The starting design is a nanobody modelled against a Methylobacteriaceae protein annotated as an anaerobic, typically selenocysteine-containing protein. Its CDR3 lies across the target's strands, while CDR1, CDR2 and part of the framework mostly meet the neighbouring loops.

Target sequence: MLRHAPLGLGLMTILFAQAAAAQGKPDTPPKSASMPSVELKITKQDGKAVCSPTELRLAANSNVTINIISQSDSPVMLTSLNQFKNDQILHHDGDLAHAASGDGYTVKQNGKGVLKLRTLAAGEQEYGCASINNQKEVFRGKLILSPPSE

Starting binder: EVQLVESGGGVVQPGGSLRLSCAASGFTISDYNMYWYRQAAGIERELIASIFSDGFTDYVDSVKGRFTISRDNSENTMYLQMNSLRAEDTGLYYCARGKSLFLLLFGGGKKGFDYWGQGTLVTVSS

Backbone model:
């Protein structure tokens, strides 16, 4: 008899996706070409913008969505060597402004935005951010583009 | 080729108003993030107001509610409307086209510098 909780639960949904499924069958869906969205979080620590994750990992040669959430009380500029340039951006939405100075996005204070982009070939490059009010203290992270998992 | 020319400074009484102008040439002002800085004697330049290419604005707390940054794209000119002026607002006011974060991270030499105007003096005194 399979393990069900048919009743006696507050919710009829069986947490089979999260609760690790029964034996003998894969709990993990087959890998697909689609990639999940990635979060980039901005905080302000002692007046310096800090972006997380320090190593931002994206599938290479793919359409990727980055959800950006800022907890900085100042606007924050965000860029990379090549990946956040306008030529690689399919769509941006929310509290983001592109500057024609050519090199990335400004995230509004306490803002939330979405970047949809075409990622470059596998490799590594630097990405960084800085508060518009403290451009002397730049956060530097790494953007890592890897072939999609099969 | 890029030039920024500030004007509109002068002497005013406390509580008075001034409007500063920043005429830009060599580029389209609405394509860039633009800034006002001020420098009081013995103090480093401080950013006081920003207008982003998409029109969003930001201010430091000391001027918020008293100063308004704006631009007129047909005149390729940025403005700073300064109301309720105080003695501590005295200083040289500069407009600037923002230093690119890309140039700070990846450039060098001339690719890593801001463009500034000459400054216009504001004196708030009785």
């Amino acid at each position: 008899m399979l393990r069900h909780a048919p009743l006696g639960l507050g919710l009829m949904t069986i947490l089979f996706a999260q609760a690790a499924a029964a034996q003998g069958k894969p709990d993990t869906p087959p890998k697909s070409a689609s990639m999940p969205s990635v979060e980039l979080k901005i905080t302000k620590q002692d007046g310096k913008a800090v972006c997380s994750p320090t190593e931002l990992r994206l599938a290479a040669n793919s359409n990727v969505t980055i959800n950006i959430i800022s907890q900085s009380d100042s606007p924050v500029m965000l860029t990379s060597l090549n990946q956040f340039k306008n030529d690689q951006i399919l769509h941006h939405d929310g509290d983001l402004a592109h500057a024609a100075s050519g090199d990335g996005y400004t995230v509004k204070q306490n803002g939330k935005g979405v970047l949809k982009l075409r990622t470059l070939a596998a490799g590594e490059q630097e990405y960084g951010c800085a508060s518009i009010n403290n451009q002397k203290e730049v956060f530097r992270g790494k953007l890592i583009l890897s072939p999609p998992s099969e | 080729e890029v030039q920024l020319v500030e004007s509109g400074g002068g002497v005013v009484q406390p509580g008075g108003s001034l409007r500063l102008s920043c005429a830009a040439s060599g580029f389209t002002i609405s394509d860039y993030n633009m800034y006002w800085y001020r420098q009081a004697a013995g103090i480093e330049r401080e950013l006081i107001a920003s207008i982003f290419s998409d029109g969003f604005t930001d201010y430091v707390d000391s001027v918020k509610g008293r100063f308004t940054i704006s631009r007129d794209n047909s005149e390729n000119t940025m403005y700073l409307q300064m109301n309720s002026l105080r003695a501590e607002d005295t200083g040289l006011y500069y407009c600037a086209r923002g230093k690119s974060l890309f140039l700070l991270l990846f450039g060098g030499g001339k690719k890593g510098f801001d463009y500034w105007g000459q400054g216009t003096l504001v004196t708030v005194s009785s």

All structures and outcomes here are computed predictions about the interface, not measurements. Residues are numbered sequentially along each chain, without an antibody numbering scheme.

In CDR3, binder Leu101, Phe102, Leu105 and Phe106 cover a patch that includes target Met77, Thr79, Leu81 and Val138. Binder Asp31 makes a backbone hydrogen bond with target Ala100, and binder Tyr35, Leu47 and Phe52 gather around target Ile132. Each design is made from, and compared with, the best so far, called the parent.

What does L101I, which moves a side-chain branch in CDR3, do?

Prediction: The modelled interface improves. Leucine touches target Met77, Leu78, Thr79, Cys129 and Val138. As the pose shifts, isoleucine keeps Met77 and Thr79, reaches target Gly104 and makes a backbone hydrogen bond to target Asp103. Binder Phe102 gains one to target Thr79, suggesting a better-seated loop. The edit is kept.

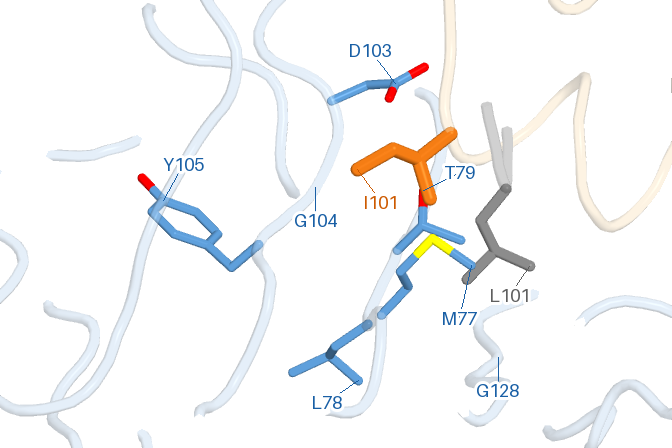
L101I near target Met77, Thr79, Asp103 and Gly104, with the old side chain gray, the new one orange and target residues blue. Each close-up shows one of several predicted models, with close polar atoms joined by dashes; the text follows the consensus of the predictions, so the two can differ.

What happens when G98L adds a side chain near the start of CDR3?

Prediction: Predicted affinity is higher. Glycine has no consistent partner, and leucine only grazes target Ser101, but binder Ile101 now reaches target Tyr105. The benefit may be indirect, with a less flexible residue steadying the loop. This design becomes the parent.

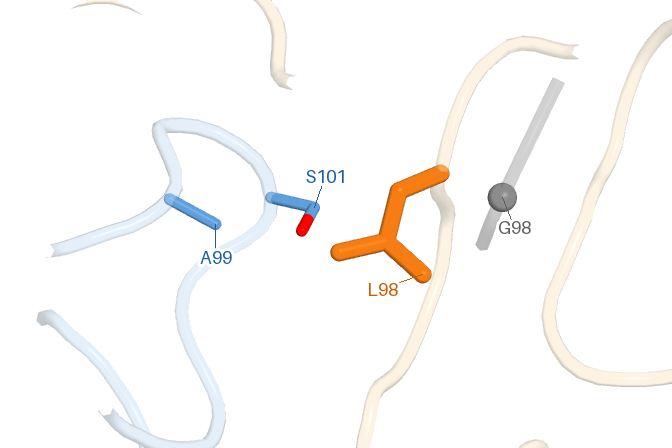
G98L beside target Ala99 and Ser101.

How do L98Y and F102L fare together in CDR3?

Prediction: The modelled interface deteriorates sharply. Binder Tyr98 reaches target Met77, but position 102 gives up its packing against target Thr79, Ser80, Leu81 and Glu126 and its backbone bond to Thr79, retaining only target Asp103. Losing the ring is a plausible cause, though the pair does not separate the edits. Neither is kept.

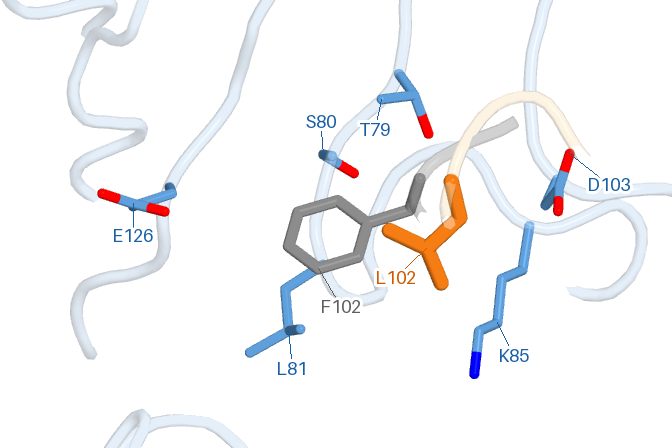
F102L with target Thr79, Ser80, Leu81, Asp103 and Glu126.

What if N33I in CDR1 and D58L in CDR2 make two polar positions hydrophobic?

Prediction: The pair is predicted to impair binding severely. In the parent, binder Asn33 rests on target Ala99, and binder Asp58 on target Pro75 and Ile132. The variant cannot be placed reliably, so its contacts cannot show which edit matters. The parent stays.

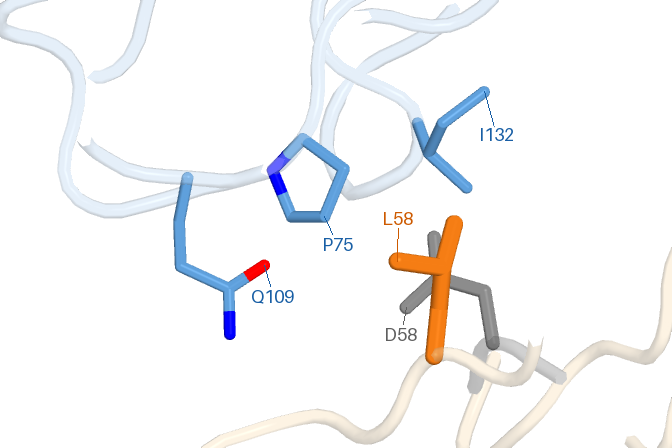
D58L near target Pro75, Gln109 and Ile132.

What follows from S53T in CDR2 combined with I101F in CDR3?

Prediction: These edits are predicted to improve binding. Where serine only brushes the target, binder Thr53 hydrogen-bonds to the backbone of target His98 and rests on target Ala99. Binder Phe101 keeps the isoleucine's contacts and adds target Met77, whose sulfur-containing side chain is a good partner for a ring. Either edit could contribute, and both carry forward, despite a lost salt bridge between binder Glu44 and target Lys136.

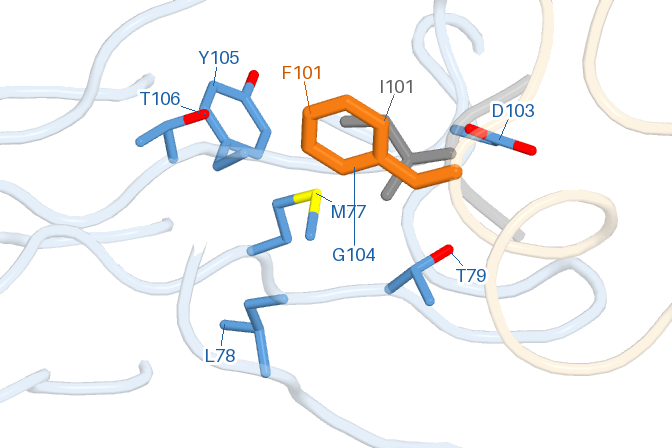
I101F among target Met77, Thr79, Asp103, Gly104 and Tyr105.

Does reversing a CDR1 charge with D31R matter?

Prediction: Predicted affinity is much lower. The aspartate's backbone bond with target Ala100 gives way to a glancing contact, the pose shifts, and binder Thr53 leaves target Ala99. Since the lost bond joins two backbones, the side chain probably acts through loop placement. The edit is dropped.

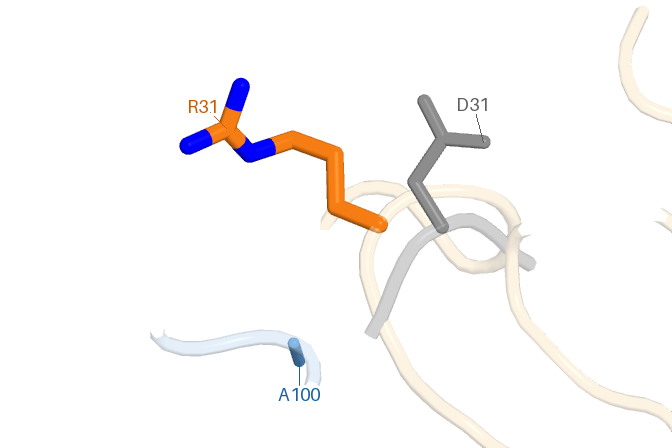
D31R beside target Ala100.

What about a charge reversal in CDR2, D58K?

Prediction: The modelled interface deteriorates greatly. Aspartate sits against target Ile132 and Asn133, whereas the lysine variant finds no dependable pose. This spot may prefer a short, acidic side chain, and the binder keeps Asp58.

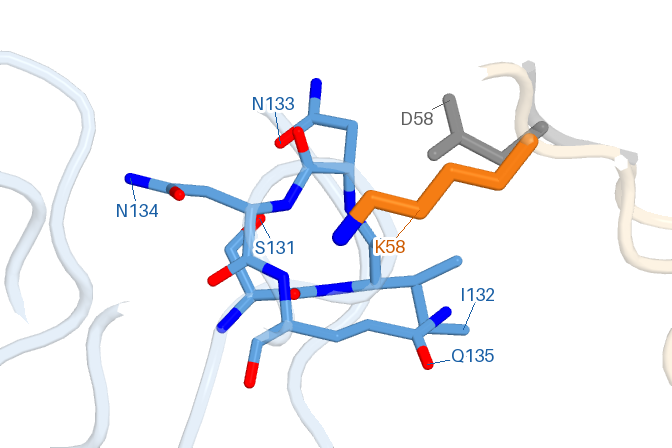
D58K laid onto the parent's pose, near target Ile132, Asn133 and Gln135.

How does CDR3 respond when F101L and F106E replace two rings?

Prediction: Binding is predicted to suffer heavily, and no reliable pose emerges. In the parent, binder Phe106 lies against target Glu126, Tyr127, Gly128, Val138 and Arg140. Glutamate there would bring a charge into a packed site near Glu126, while leucine at 101 offers less surface. Both may cost something, and neither is retained.

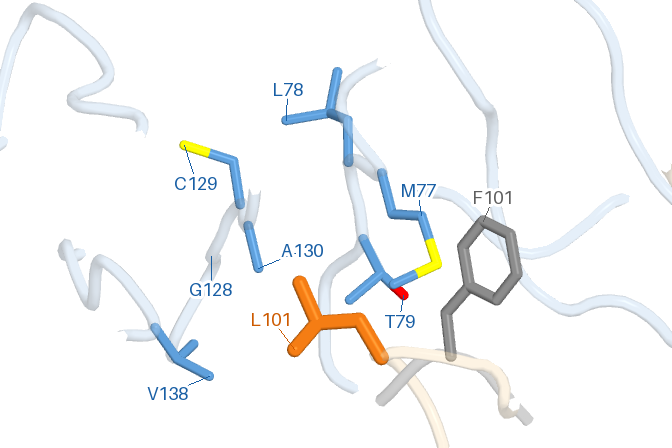
F101L with target Met77, Thr79, Cys129 and Val138.

What does F102L do on its own?

Prediction: Predicted affinity falls steeply. The parent's ring spans target Thr79, Ser80, Leu81 and Glu126, and with leucine the binder's placement becomes uncertain. This isolates the edit and suggests that the site needs a broad, flat side chain as well as hydrophobicity. Phenylalanine stays.

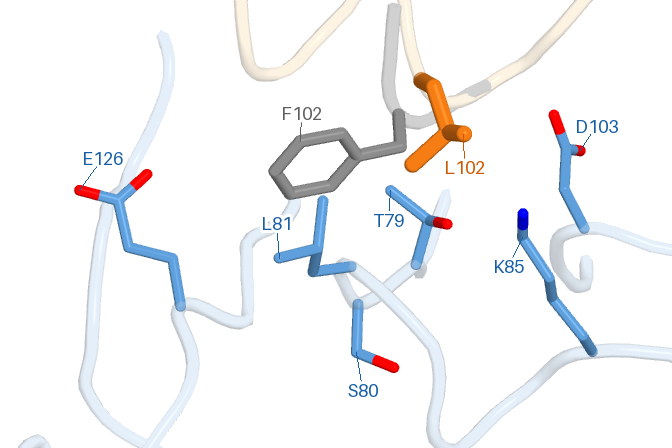
F102L near target Thr79, Ser80, Leu81 and Glu126.

What if F52G removes a CDR2 side chain altogether?

Prediction: The modelled interface is far poorer. Phenylalanine touches target Met77 and Ile132, while glycine holds no lasting contact. CDR3 makes some new contacts and loses others, apparently without making up for the missing packing or added flexibility. The parent is unchanged.

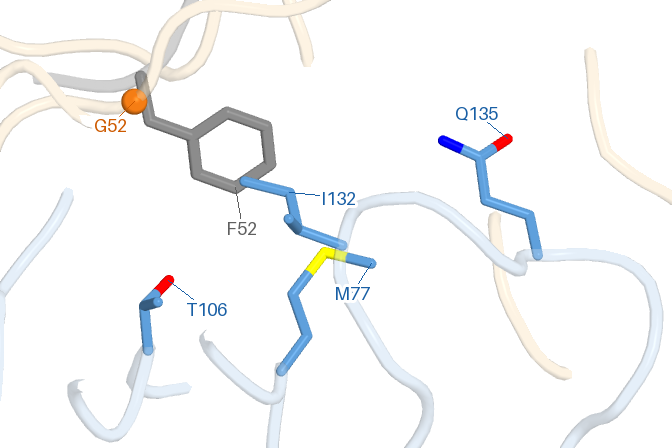
F52G with target Met77, Thr106, Ile132 and Gln135.

And if F52W enlarges that side chain instead?

Prediction: This is also predicted to impair binding greatly. Tryptophan leaves target Met77 and Ile132 for Ala97, His98, Ala99, Tyr105 and Thr106. Meanwhile binder Thr53 loses target Ala99, and binder Phe56 loses target Ile132. The bulky ring seems to find its partners at its neighbours' expense, and it is not kept.

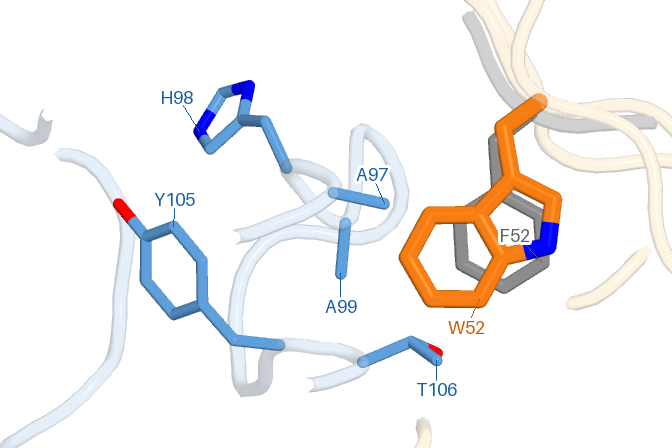
F52W, with the parent laid onto the new pose, near target Ala97, His98, Tyr105 and Thr106.

What comes of F101M, which trades a CDR3 ring for a flexible chain?

Prediction: Predicted affinity is far lower. Methionine touches the same target residues, so its own contacts do not explain the result. The pose shifts, however, and hydrogen bonds from binder Asp31 to target Ala100 and from binder Tyr35 to target Gln135 disappear. The rigid ring, which stays, may help orient the whole binder.

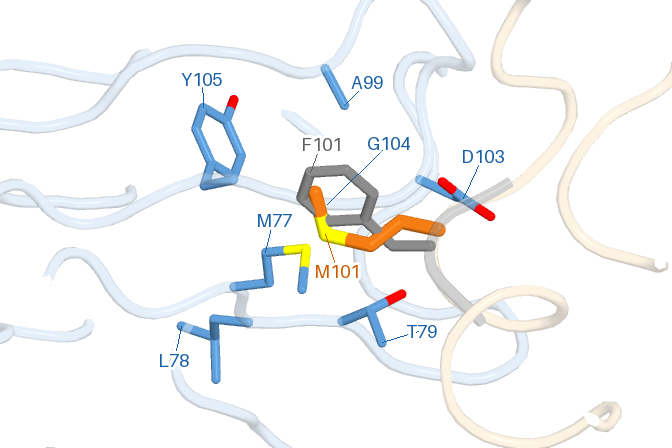
F101M among target Met77, Thr79, Asp103, Gly104 and Tyr105.

How does lysine behave in CDR1, with D31K?

Prediction: The modelled interface deteriorates markedly. The binder adopts a different pose, and lysine merely skims target Ala100, without the backbone bond. Arginine and lysine thus behave alike, pointing to a dislike of positive charge or length here. Aspartate remains.

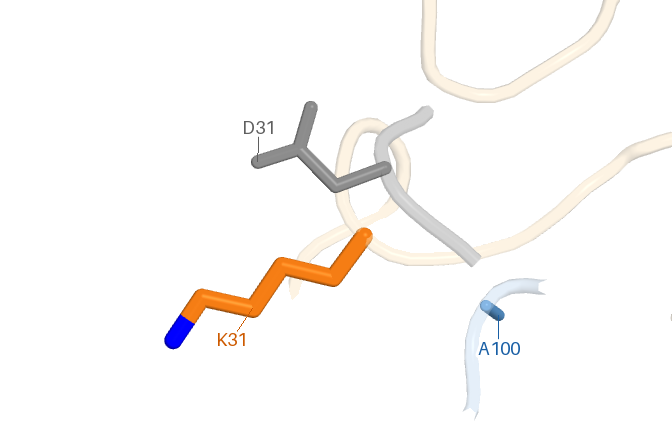
D31K next to target Ala100.

What is the effect of F56L in CDR2?

Prediction: The edit is predicted to weaken binding substantially. Phenylalanine lies against target Pro75 and Ile132, but leucine finds no stable partner, and binder Thr53 slips off target Ala99. Leucine probably lacks the reach for this surface, and it is set aside.

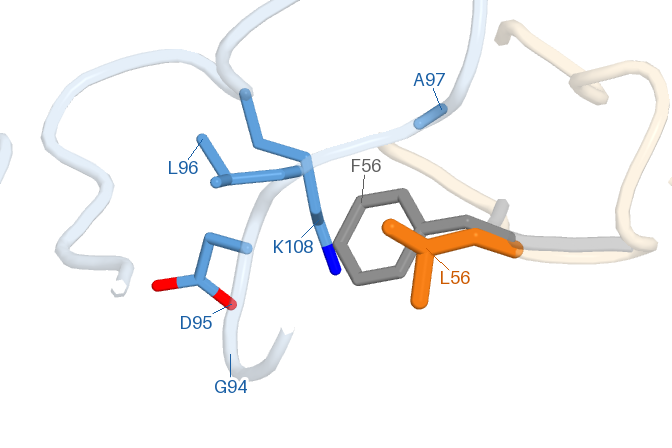
F56L, with the parent laid onto the new pose, near target Leu96, Ala97 and Lys108.

What happens when D31R is paired with N33P in CDR1?

Prediction: Predicted affinity drops a long way. Proline sits more firmly on target Ala99 than asparagine does, but arginine loses the bond with target Ala100, and binder Tyr32 leaves that residue too. The salt bridge from binder Glu44 to target Lys136 returns without rescuing the design. The result resembles D31R alone, leaving proline's role unclear. Both edits are dropped.

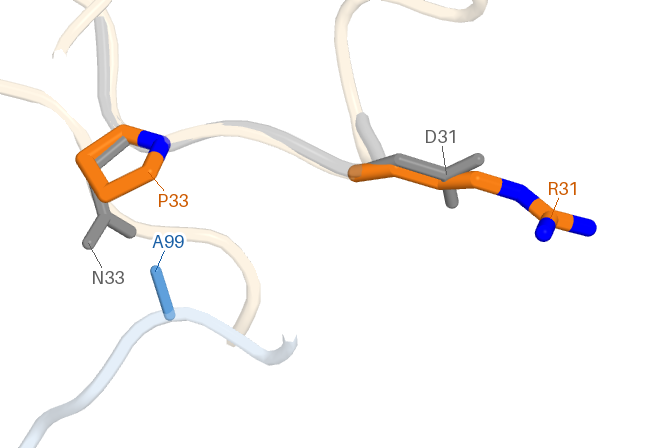
D31R and N33P near target Ala99, with the parent laid onto the new pose.

How do F52V in CDR2 and F106L in CDR3, two swaps from aromatic to aliphatic, turn out?

Prediction: The modelled interface improves. Position 52 moves from target Met77 and Ile132 to Thr106, which also gains a hydrogen bond with binder Asn33. Binder Leu106 keeps most of the ring's partners, exchanges target Val138 for Thr79 and adds a backbone bond to target Arg140. Smaller hydrophobic residues may let both loops settle, though neither edit can be credited alone. This design is the new parent.

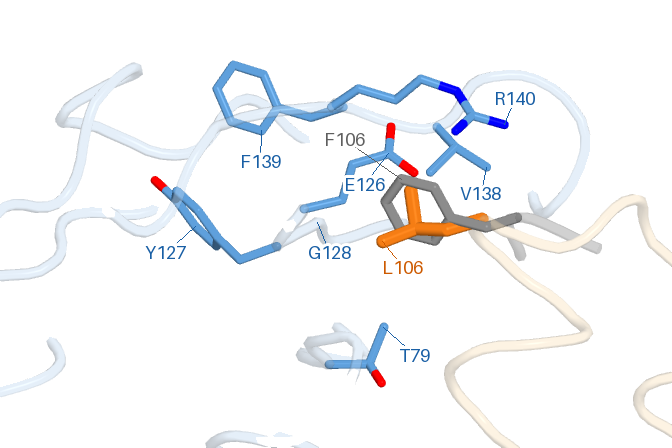
F106L with target Thr79, Glu126, Tyr127, Gly128 and Arg140.

What do F56D in CDR2 and F101L in CDR3 do to this parent?

Prediction: They are predicted to impair binding strongly. Binder Phe56 now covers target Pro75, Ala97, Thr106 and Lys108, whereas aspartate hardly reaches Lys108. Leucine at 101 keeps its backbone bond but loses target Ala99, Ser101 and Tyr105. A new salt bridge from binder Asp54 to target Lys108 appears too little to replace that packing, and the parent stands.

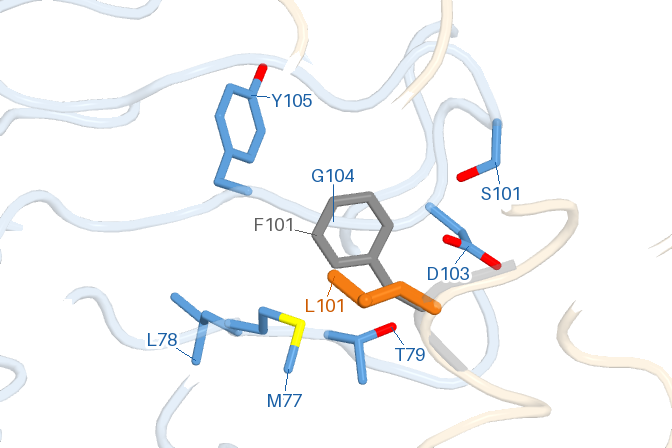
F101L near target Met77, Thr79, Ser101, Gly104 and Tyr105.

What if two serines grow, through S50W in CDR2 and S100K in CDR3?

Prediction: The modelled interface deteriorates drastically, leaving no trustworthy pose. In the parent, binder Ser50 sits against target Ile132, and binder Ser100 hydrogen-bonds to target Asp103. Tryptophan may crowd the first site, and lysine may be too long for the second despite its complementary charge. Neither edit is kept.

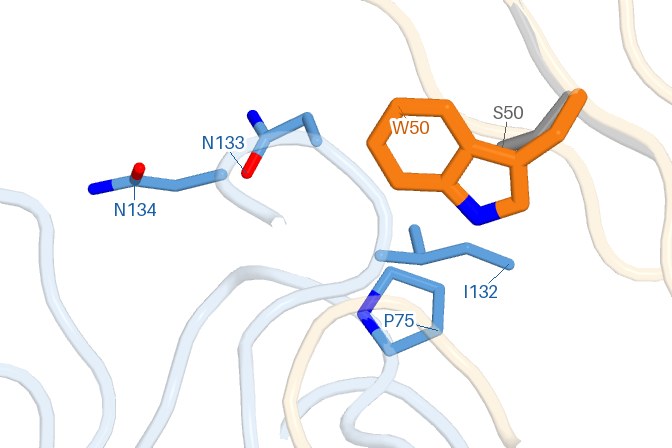
S50W laid onto the parent's pose, near target Pro75, Ile132 and Asn133.

The best design overall is the one produced by F52V and F106L. It differs from the start by F52V, S53T, G98L, L101F and F106L, and its confidently modelled interface is far better than the starting one.

Final binder: EVQLVESGGGVVQPGGSLRLSCAASGFTISDYNMYWYRQAAGIERELIASIVTDGFTDYVDSVKGRFTISRDNSENTMYLQMNSLRAEDTGLYYCARLKSFFLLLLGGGKKGFDYWGQGTLVTVSS

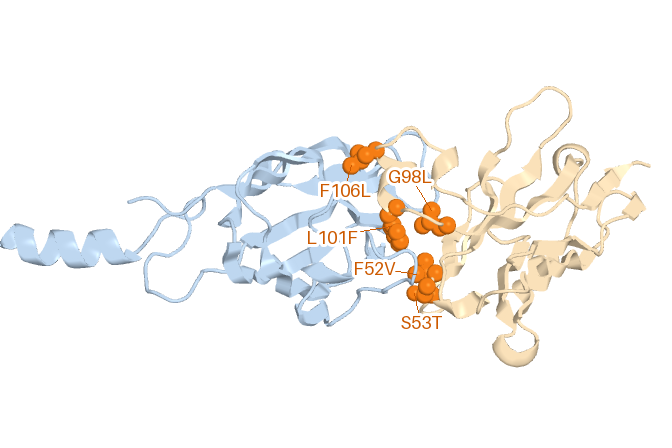
The final complex, with the target pale blue, the binder pale orange and side chains that differ from the start as orange spheres.

For this target, the predictions favor a hydrophobic CDR3 lying over target Met77 and Thr79 and fastened by backbone hydrogen bonds to target Thr79, Asp103 and Arg140. They prefer phenylalanine at binder positions 101 and 102, and leucine over glycine at 98. Binder leucines at 104, 105 and 106 extend the packing, so position 106 does not need a ring, at least alongside Val52.

In the binder's CDR2, the favored set is a medium-sized hydrophobic residue at 52, threonine at 53 against the backbone of target His98, phenylalanine at 56, and aspartate at 58, which hydrogen-bonds to target Ser74 and Asn133. Short polar residues at binder positions 31, 33, 50 and 100 complete the fit, although the last three are changed only in pairs.

The predictions argue against long, positive side chains at binder positions 31 and 58, against glycine or tryptophan at 52, and against giving up the rings at 56, 101 and 102, even for another hydrophobic side chain.